# Designing a nanobody against a four helix bundle protein

The target is a four helix bundle protein from unclassified Candidatus Omnitrophota.

Target sequence: MPIYPDRRGFFKKTRFSVKKPIRSFRDLEVYQRTARLATEIYSKIMPVLEGKNCPVKDKLTEIALFIPSSIAVAHSRRFEGKEELKIMEEILEACNKAVVYLEQIRDIFAQELDRVLCEDLIKRYIYARRKIFNLYKAWLRFGQEHALNK

Starting nanobody, numbered sequentially along its chain: QVQLQESGGGLVQPGGSLRLSCAASGFTSSILVMGWFRQAPGKEREFVAASLRSLGPTNYADSVKGRFTISTDNAKNTVYLQMNSLNSGDTAVYYCAAIVLRGDSDDDPELKFYWGQGTQVTVSS

Predicted structure:
């Protein structure tokens, strides 16, 4: 996280540089995006839901944390076979659930929550899902070329 | 127009090492996978190694595991293949391959597969 620590008011577009070598899962764009989403849910959504009867609240928290941790697991494993594909499938499923839970919370607590915030979080999960889906499909396609060469 | 430029091939003695490089250029969208295939004389082209760039997993053919290492420099859109403990069975033309995202869709991303021209690796006894 090489950030603009001293630049108040002048945030930094350069934090998400794709030019840095990938040295750990922390350098992955999809990790950074989904970790930030989890933080925003904790800081901006969960306080509004405190004390309310909202069964999806805990499920959303669990899913929001699951996604970046599973990205880190997928990055850390170098597998023969299809274990990385299975992890990617689980991440895709979790992103879909996050969208569904956020849509439910947005609609149920429309008087308590900022609709624009909820829709922003939803769009960002859809974006993250699409990035991971593209990677998943590309990895499958590359594996199909491998199978064709057998 | 996407181009893949391989380099680093050549002649090497058994037990020796080579490092192949492949630089990608001419693309307007994301490269999702980069990797290597090889084709020995009279054989079908076979998978060697691949790297899923934005997530990090790698995969290797069984015949090269432990001897070959794929790595990437995403800033340069370059993939490397470090080949150690080479033997005569590794003699082949090595092709760089990449999958590039051309079009994006929620259900069916448009993916295009690109090949380099190949670089000869010869392991002579």
């Amino acid at each position: 996280m090489p950030i603009y620590p001293d630049r108040r008011g002048f945030f930094k577009k350069t934090r998400f540089s794709v030019k840095k070598p990938i040295r750990s899962f922390r350098d992955l764009e999809v990790y950074q995006r989904t970790a930030r989403l989890a933080t925003e849910i904790y800081s901006k959504i969960m306080p509004v839901l405190e004390g309310k009867n909202c069964p999806v609240k805990d499920k959303l928290t669990e899913i929001a944390l699951f996604i970046p941790s599973s990205i880190a697991v997928a990055h850390s494993r170098r597998f023969e076979g299809k274990e990385e594909l299975k992890i990617m499938e689980e991440i895709l499923e979790a992103c879909n659930k996050a969208v569904v839970y956020l849509e439910q919370i947005r609609d149920i607590f429309a008087q308590e929550l900022d609709r624009v915030l909820c829709e922003d979080l939803i769009k960002r999960y859809i974006y993250a899902r699409r990035k991971i889906f593209n990677l998943y499909k590309a990895w499958l396609r590359f594996g199909q070329e491998h199978a064709l060469n057998k | 127009q996407v181009q893949l430029q391989e380099s680093g091939g050549g002649l090497v003695q058994p037990g020796g090492s080579l490092r192949l490089s492949c630089a990608a250029s001419g693309f307007t969208s994301s490269i999702l996978v980069m990797g290597w295939f090889r084709q020995a004389p009279g054989k079908e082209r076979e998978f060697v190694a691949a790297s899923l760039r934005s997530l990090g997993p790698t995969n290797y053919a069984d015949s090269v595991k432990g001897r070959f290492t794929i790595s990437t420099d995403n800033a340069k859109n370059t993939v490397y293949l470090q080949m150690n403990s080479l033997n005569s069975g590794d003699t082949a033309v090595y092709y760089c391959a990449a999958i590039v995202l051309r079009g994006d869709s929620d259900d069916d991303p448009e993916l295009k597969f690109y090949w380099g021209q190949g670089t000869q690796v010869t392991v002579s006894s």

All structures and binding effects here are computed rather than measured, and however plausible, they remain predictions.

## Round 1

What does the CDR3 mutation I99V do? The variant is expected to be a stronger binder and becomes the parent sequence, the best design so far. Valine is one methylene smaller but meets the same target residues, A138, R141 and F142, so the contacts do not explain the gain.

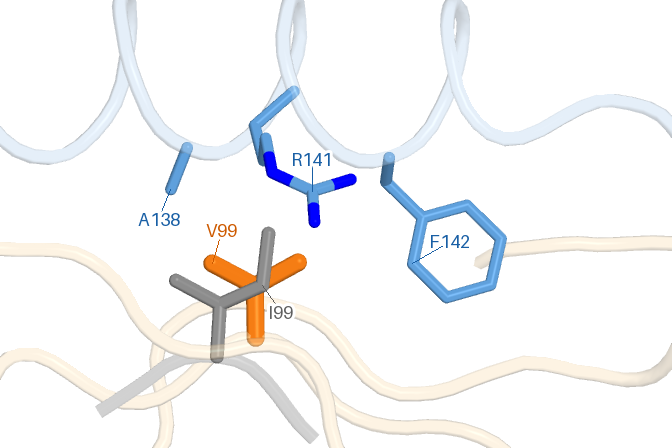
I99V beside target A138, R141 and F142, with the old side chain gray, the new one orange and the target's residues blue. Throughout, dashed lines are the polar contacts of just the one model drawn; the text counts only contacts that most of the models share.

## Round 2

How does L32I+A50H+D106S fare? A far weaker binder is expected, and the parent sequence stays. In the parent, CDR1's L32 lies against target N134, L135 and A138, CDR2's A50 meets W139 and F142, and CDR3's D106 pairs with R130. The variant cannot be placed reliably on the target, so the cause is unclear.

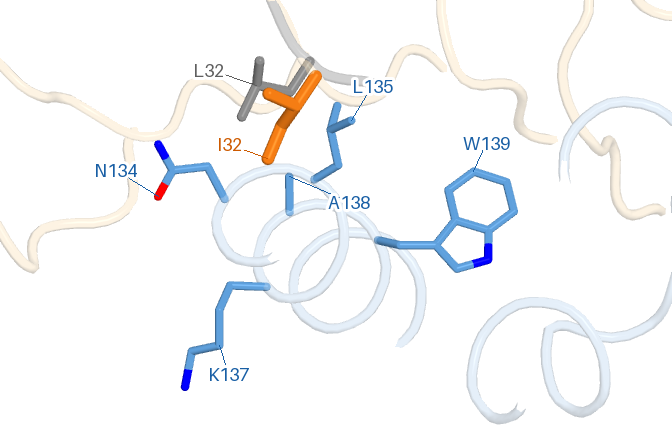
L32I laid onto the earlier design's pose, near target N134, L135 and A138.

## Round 3

What happens with P57F in CDR2? This is expected to be a stronger binder, and it is carried forward. Proline reaches only target E84, whereas phenylalanine also touches A74, R78, M88 and W139. The ring probably buries more nonpolar surface, and binder T58 gains a backbone hydrogen bond to target R78.

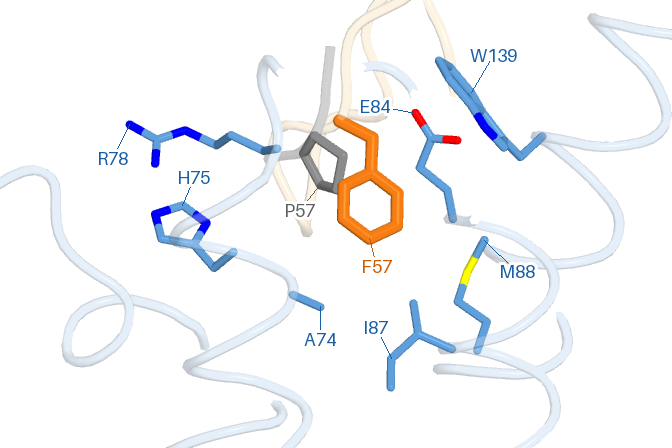
P57F among target A74, R78, E84, M88 and W139.

## Round 4

What is the effect of P109G in CDR3? The expected result is a weaker binder, so proline stays. It rests on target F133 and K137, while glycine only grazes N134 and K137. Binder D104 also loses its hydrogen bond to target N134. Proline's ring may both supply contact and steady the loop.

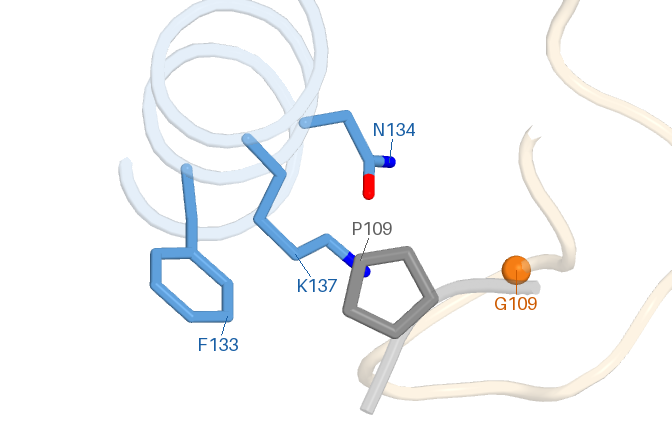
P109G near target F133, N134 and K137.

## Round 5

Where does F57S+P109A lead? The pair is expected to make a much weaker binder and is dropped. In CDR2, serine hydrogen-bonds to target E84 but gives up A74 and M88. In CDR3, alanine leaves target F133 and K137 and just brushes N134. The binder shifts, and either loss of bulk could be responsible.

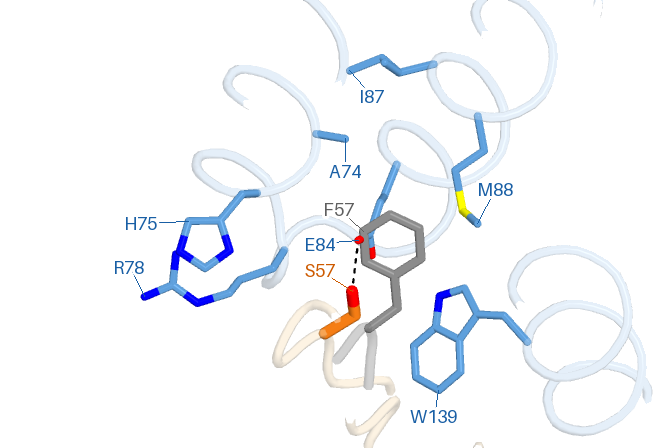
F57S near target A74, R78, E84, M88 and W139.

## Round 6

How does L55F+R102V+D107E compare? Expected to be a stronger binder, it becomes the parent sequence. In CDR2, F55 keeps leucine's contacts with target M88 and L135 and the backbone hydrogen bond to H75, while adding I71, A74, I91 and I132. In CDR3, neither R102 nor V102 holds a steady contact, and D107E trades a salt bridge with target R129 for a faint touch on F133. Fuller hydrophobic packing is a plausible cause, though L55F is not tested alone.

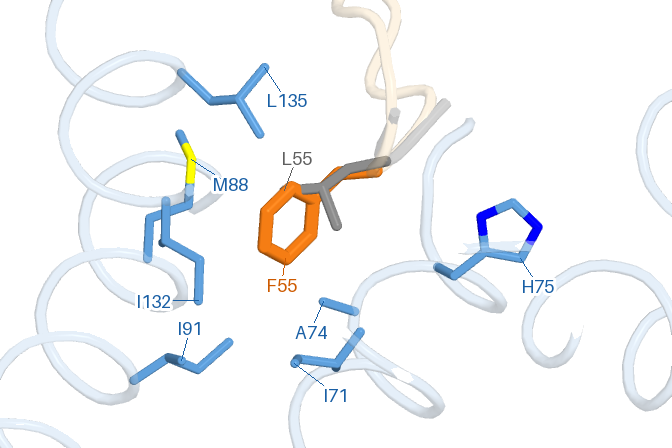
L55F among target I71, A74, M88, I91, I132 and L135.

## Round 7

What comes of S30G+F57G+S105D? The variant is expected to be a far weaker binder and is set aside. CDR1's position 30 has no lasting contact either way, and CDR3's position 105 only skims the target. G57 loses target A74 and M88, and nearby binder F55 loses I91 and I132. Removing the ring is the likeliest, though unproven, cause.

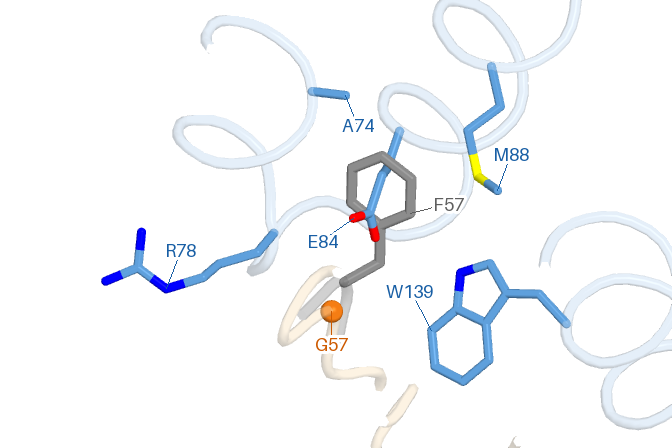
F57G near target A74, R78, E84, M88 and W139.

## Round 8

What does V33W do in CDR1? A much weaker binder is expected, so valine remains. It fits against target A138, W139 and F142, whereas tryptophan loses W139. The binder moves, and its framework residues F37 and F47 come away from target F142. The large ring probably lacks room here.

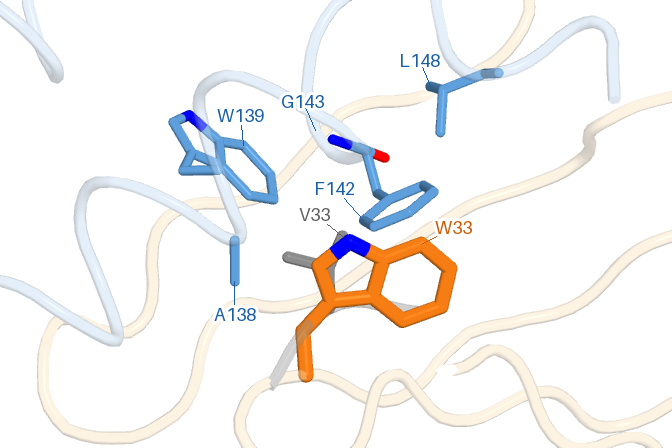
V33W near target A138, W139 and F142.

## Round 9

How does A50M+F57D+D104N turn out? It is expected to be a far weaker binder, leaving the parent sequence in place. M50 touches target W139 and F142 just as alanine does. D57 abandons the ring's contacts for target H75 and brings a negative charge near E84, which likely repels it. In CDR3, N104 loses the hydrogen bond to target N134. These effects cannot be separated.

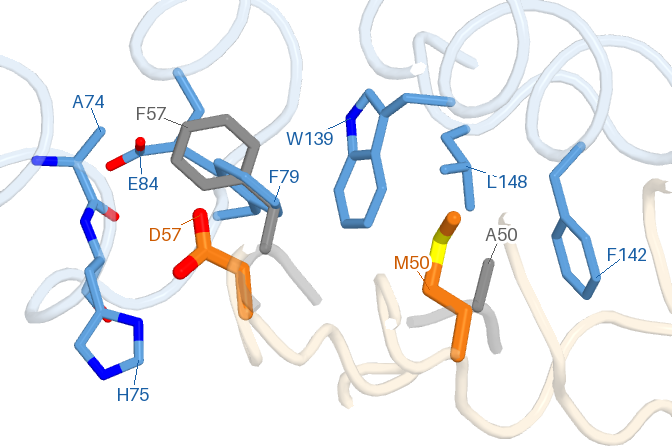
F57D and A50M near target H75, E84, W139 and F142.

## Round 10

What follows from D106E+F113L in CDR3? The variant is expected to be about as strong a binder as the parent sequence, which is kept. Glutamate preserves the salt bridge to target R130. Leucine retains target R141 and E145 but loses F142. Both positions seem to allow some latitude, unless the effects cancel.

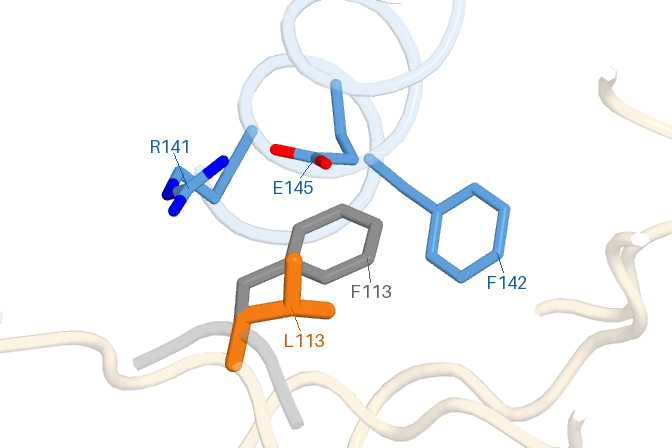
F113L beside target R141, F142 and E145.

## Round 11

What does L32I do by itself? It is expected to give a weaker binder and is not kept. Both side chains meet target N134, L135 and A138, although binder F55 trades target I132 for V30. Isoleucine branches closer to the backbone and may fit this helix face less well, but the contacts offer little explanation.

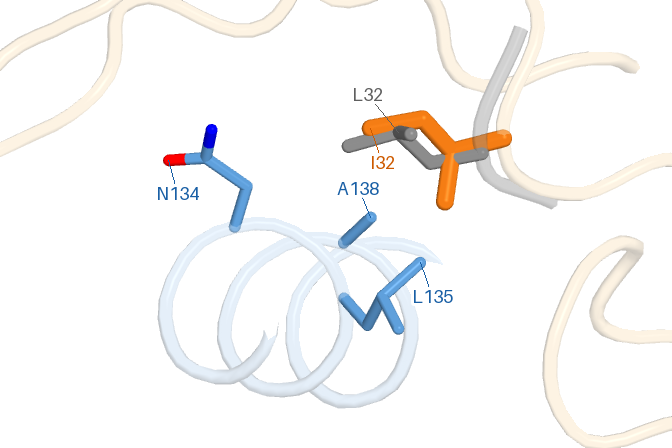
L32I against target N134, L135 and A138.

## Round 12

How does L52F in CDR2 fare? The expectation is a far weaker binder, so leucine stays. Phenylalanine keeps target M88 and W139 but loses L135, while binder F55 parts from target A74, I91 and I132. An extra ring may disturb the packing of its neighbors.

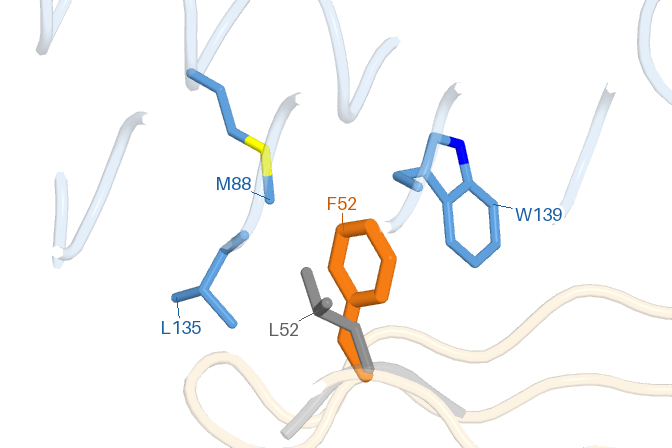
L52F near target M88, L135 and W139, with the old binder laid onto the new pose.

## Round 13

What happens with A50L+D104H? This variant is expected to be a weaker binder and is discarded. L50 still meets target W139 and F142, but binder V33 loses W139, perhaps through crowding. H104 hydrogen-bonds to target R130 and N134, yet it removes a negative charge near the arginine, and binder D106 loses its salt bridge there. Either mutation may contribute.

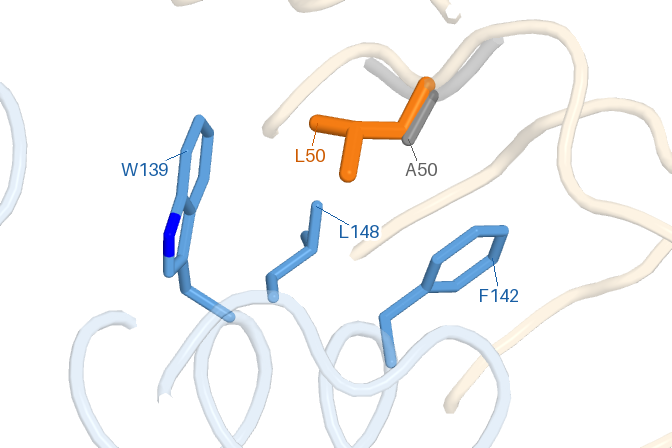
A50L beside target W139 and F142.

## Round 14

What is the effect of S54D+F113Y? Together they are expected to make a stronger binder, which becomes the parent sequence. In CDR2, D54 keeps serine's contact with target L135 and adds a backbone hydrogen bond to H75. Y113 leaves target R141 but retains F142 and E145, and gains hydrogen bonds to E145 and H146. Binder D108 also forms a salt bridge with target R141. The added polar contacts may explain the gain, though neither mutation is isolated.

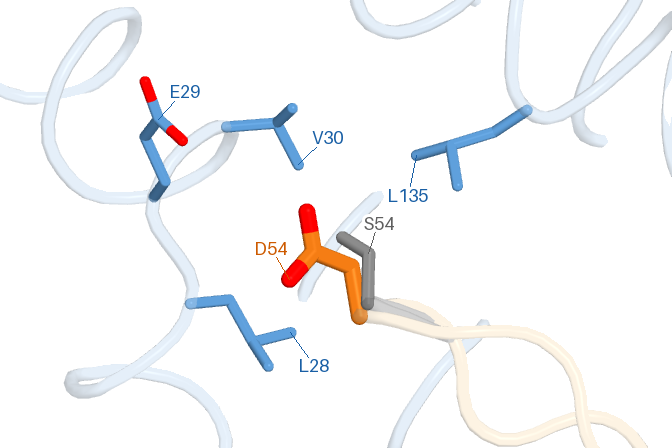
S54D near target L28, E29, V30 and L135.

## Round 15

How does L52S compare? A weaker binder is expected, and the parent sequence stands. Serine touches target W139 but loses M88 and L135. The pose changes, and binder D54 loses its hydrogen bond to target H75. With phenylalanine also unfavorable, this site appears to suit leucine's size and shape as well as its hydrophobicity.

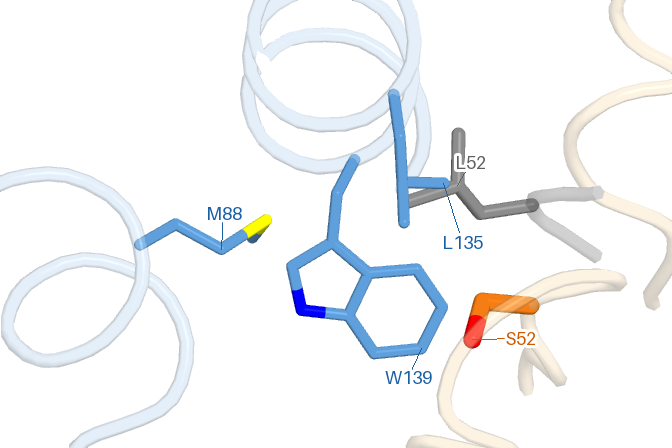
L52S near target M88, L135 and W139.

## What the predictions favor

The best design comes from round 14 and carries S54D+L55F+P57F+I99V+R102V+D107E+F113Y. It is expected to be a far stronger binder than the starting nanobody, and its interface is modelled with confidence.

Final sequence: QVQLQESGGGLVQPGGSLRLSCAASGFTSSILVMGWFRQAPGKEREFVAASLRDFGFTNYADSVKGRFTISTDNAKNTVYLQMNSLNSGDTAVYYCAAVVLVGDSDEDPELKYYWGQGTQVTVSS

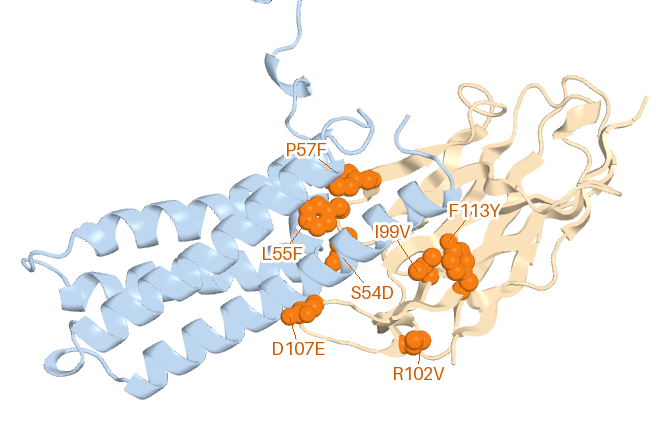
The final complex, with the target pale blue, the binder pale orange and side chains that differ from the start as orange spheres.

The predictions favor a closely fitted hydrophobic center. Binder F57 covers target A74, M88 and W139, and F55, adopted with other mutations, reaches I71, I91 and I132. Leucine suits binder positions 32 and 52, both against target L135. Compact V33, A50 and V99 sit against target F142, alongside framework F37 and F47.

Around this center, the favored design places acidic D104 and D106 by target R130, D108 by R141, and Y113 where it can hydrogen-bond to E145 and H146. Proline is preferred at binder position 109.

The predictions argue against tryptophan at binder position 33, isoleucine at 32, phenylalanine or serine at 52, and glycine at 109. Larger side chains at 50, and small or acidic ones at 57 near target E84, also look unfavorable, although that evidence comes only from combined mutations.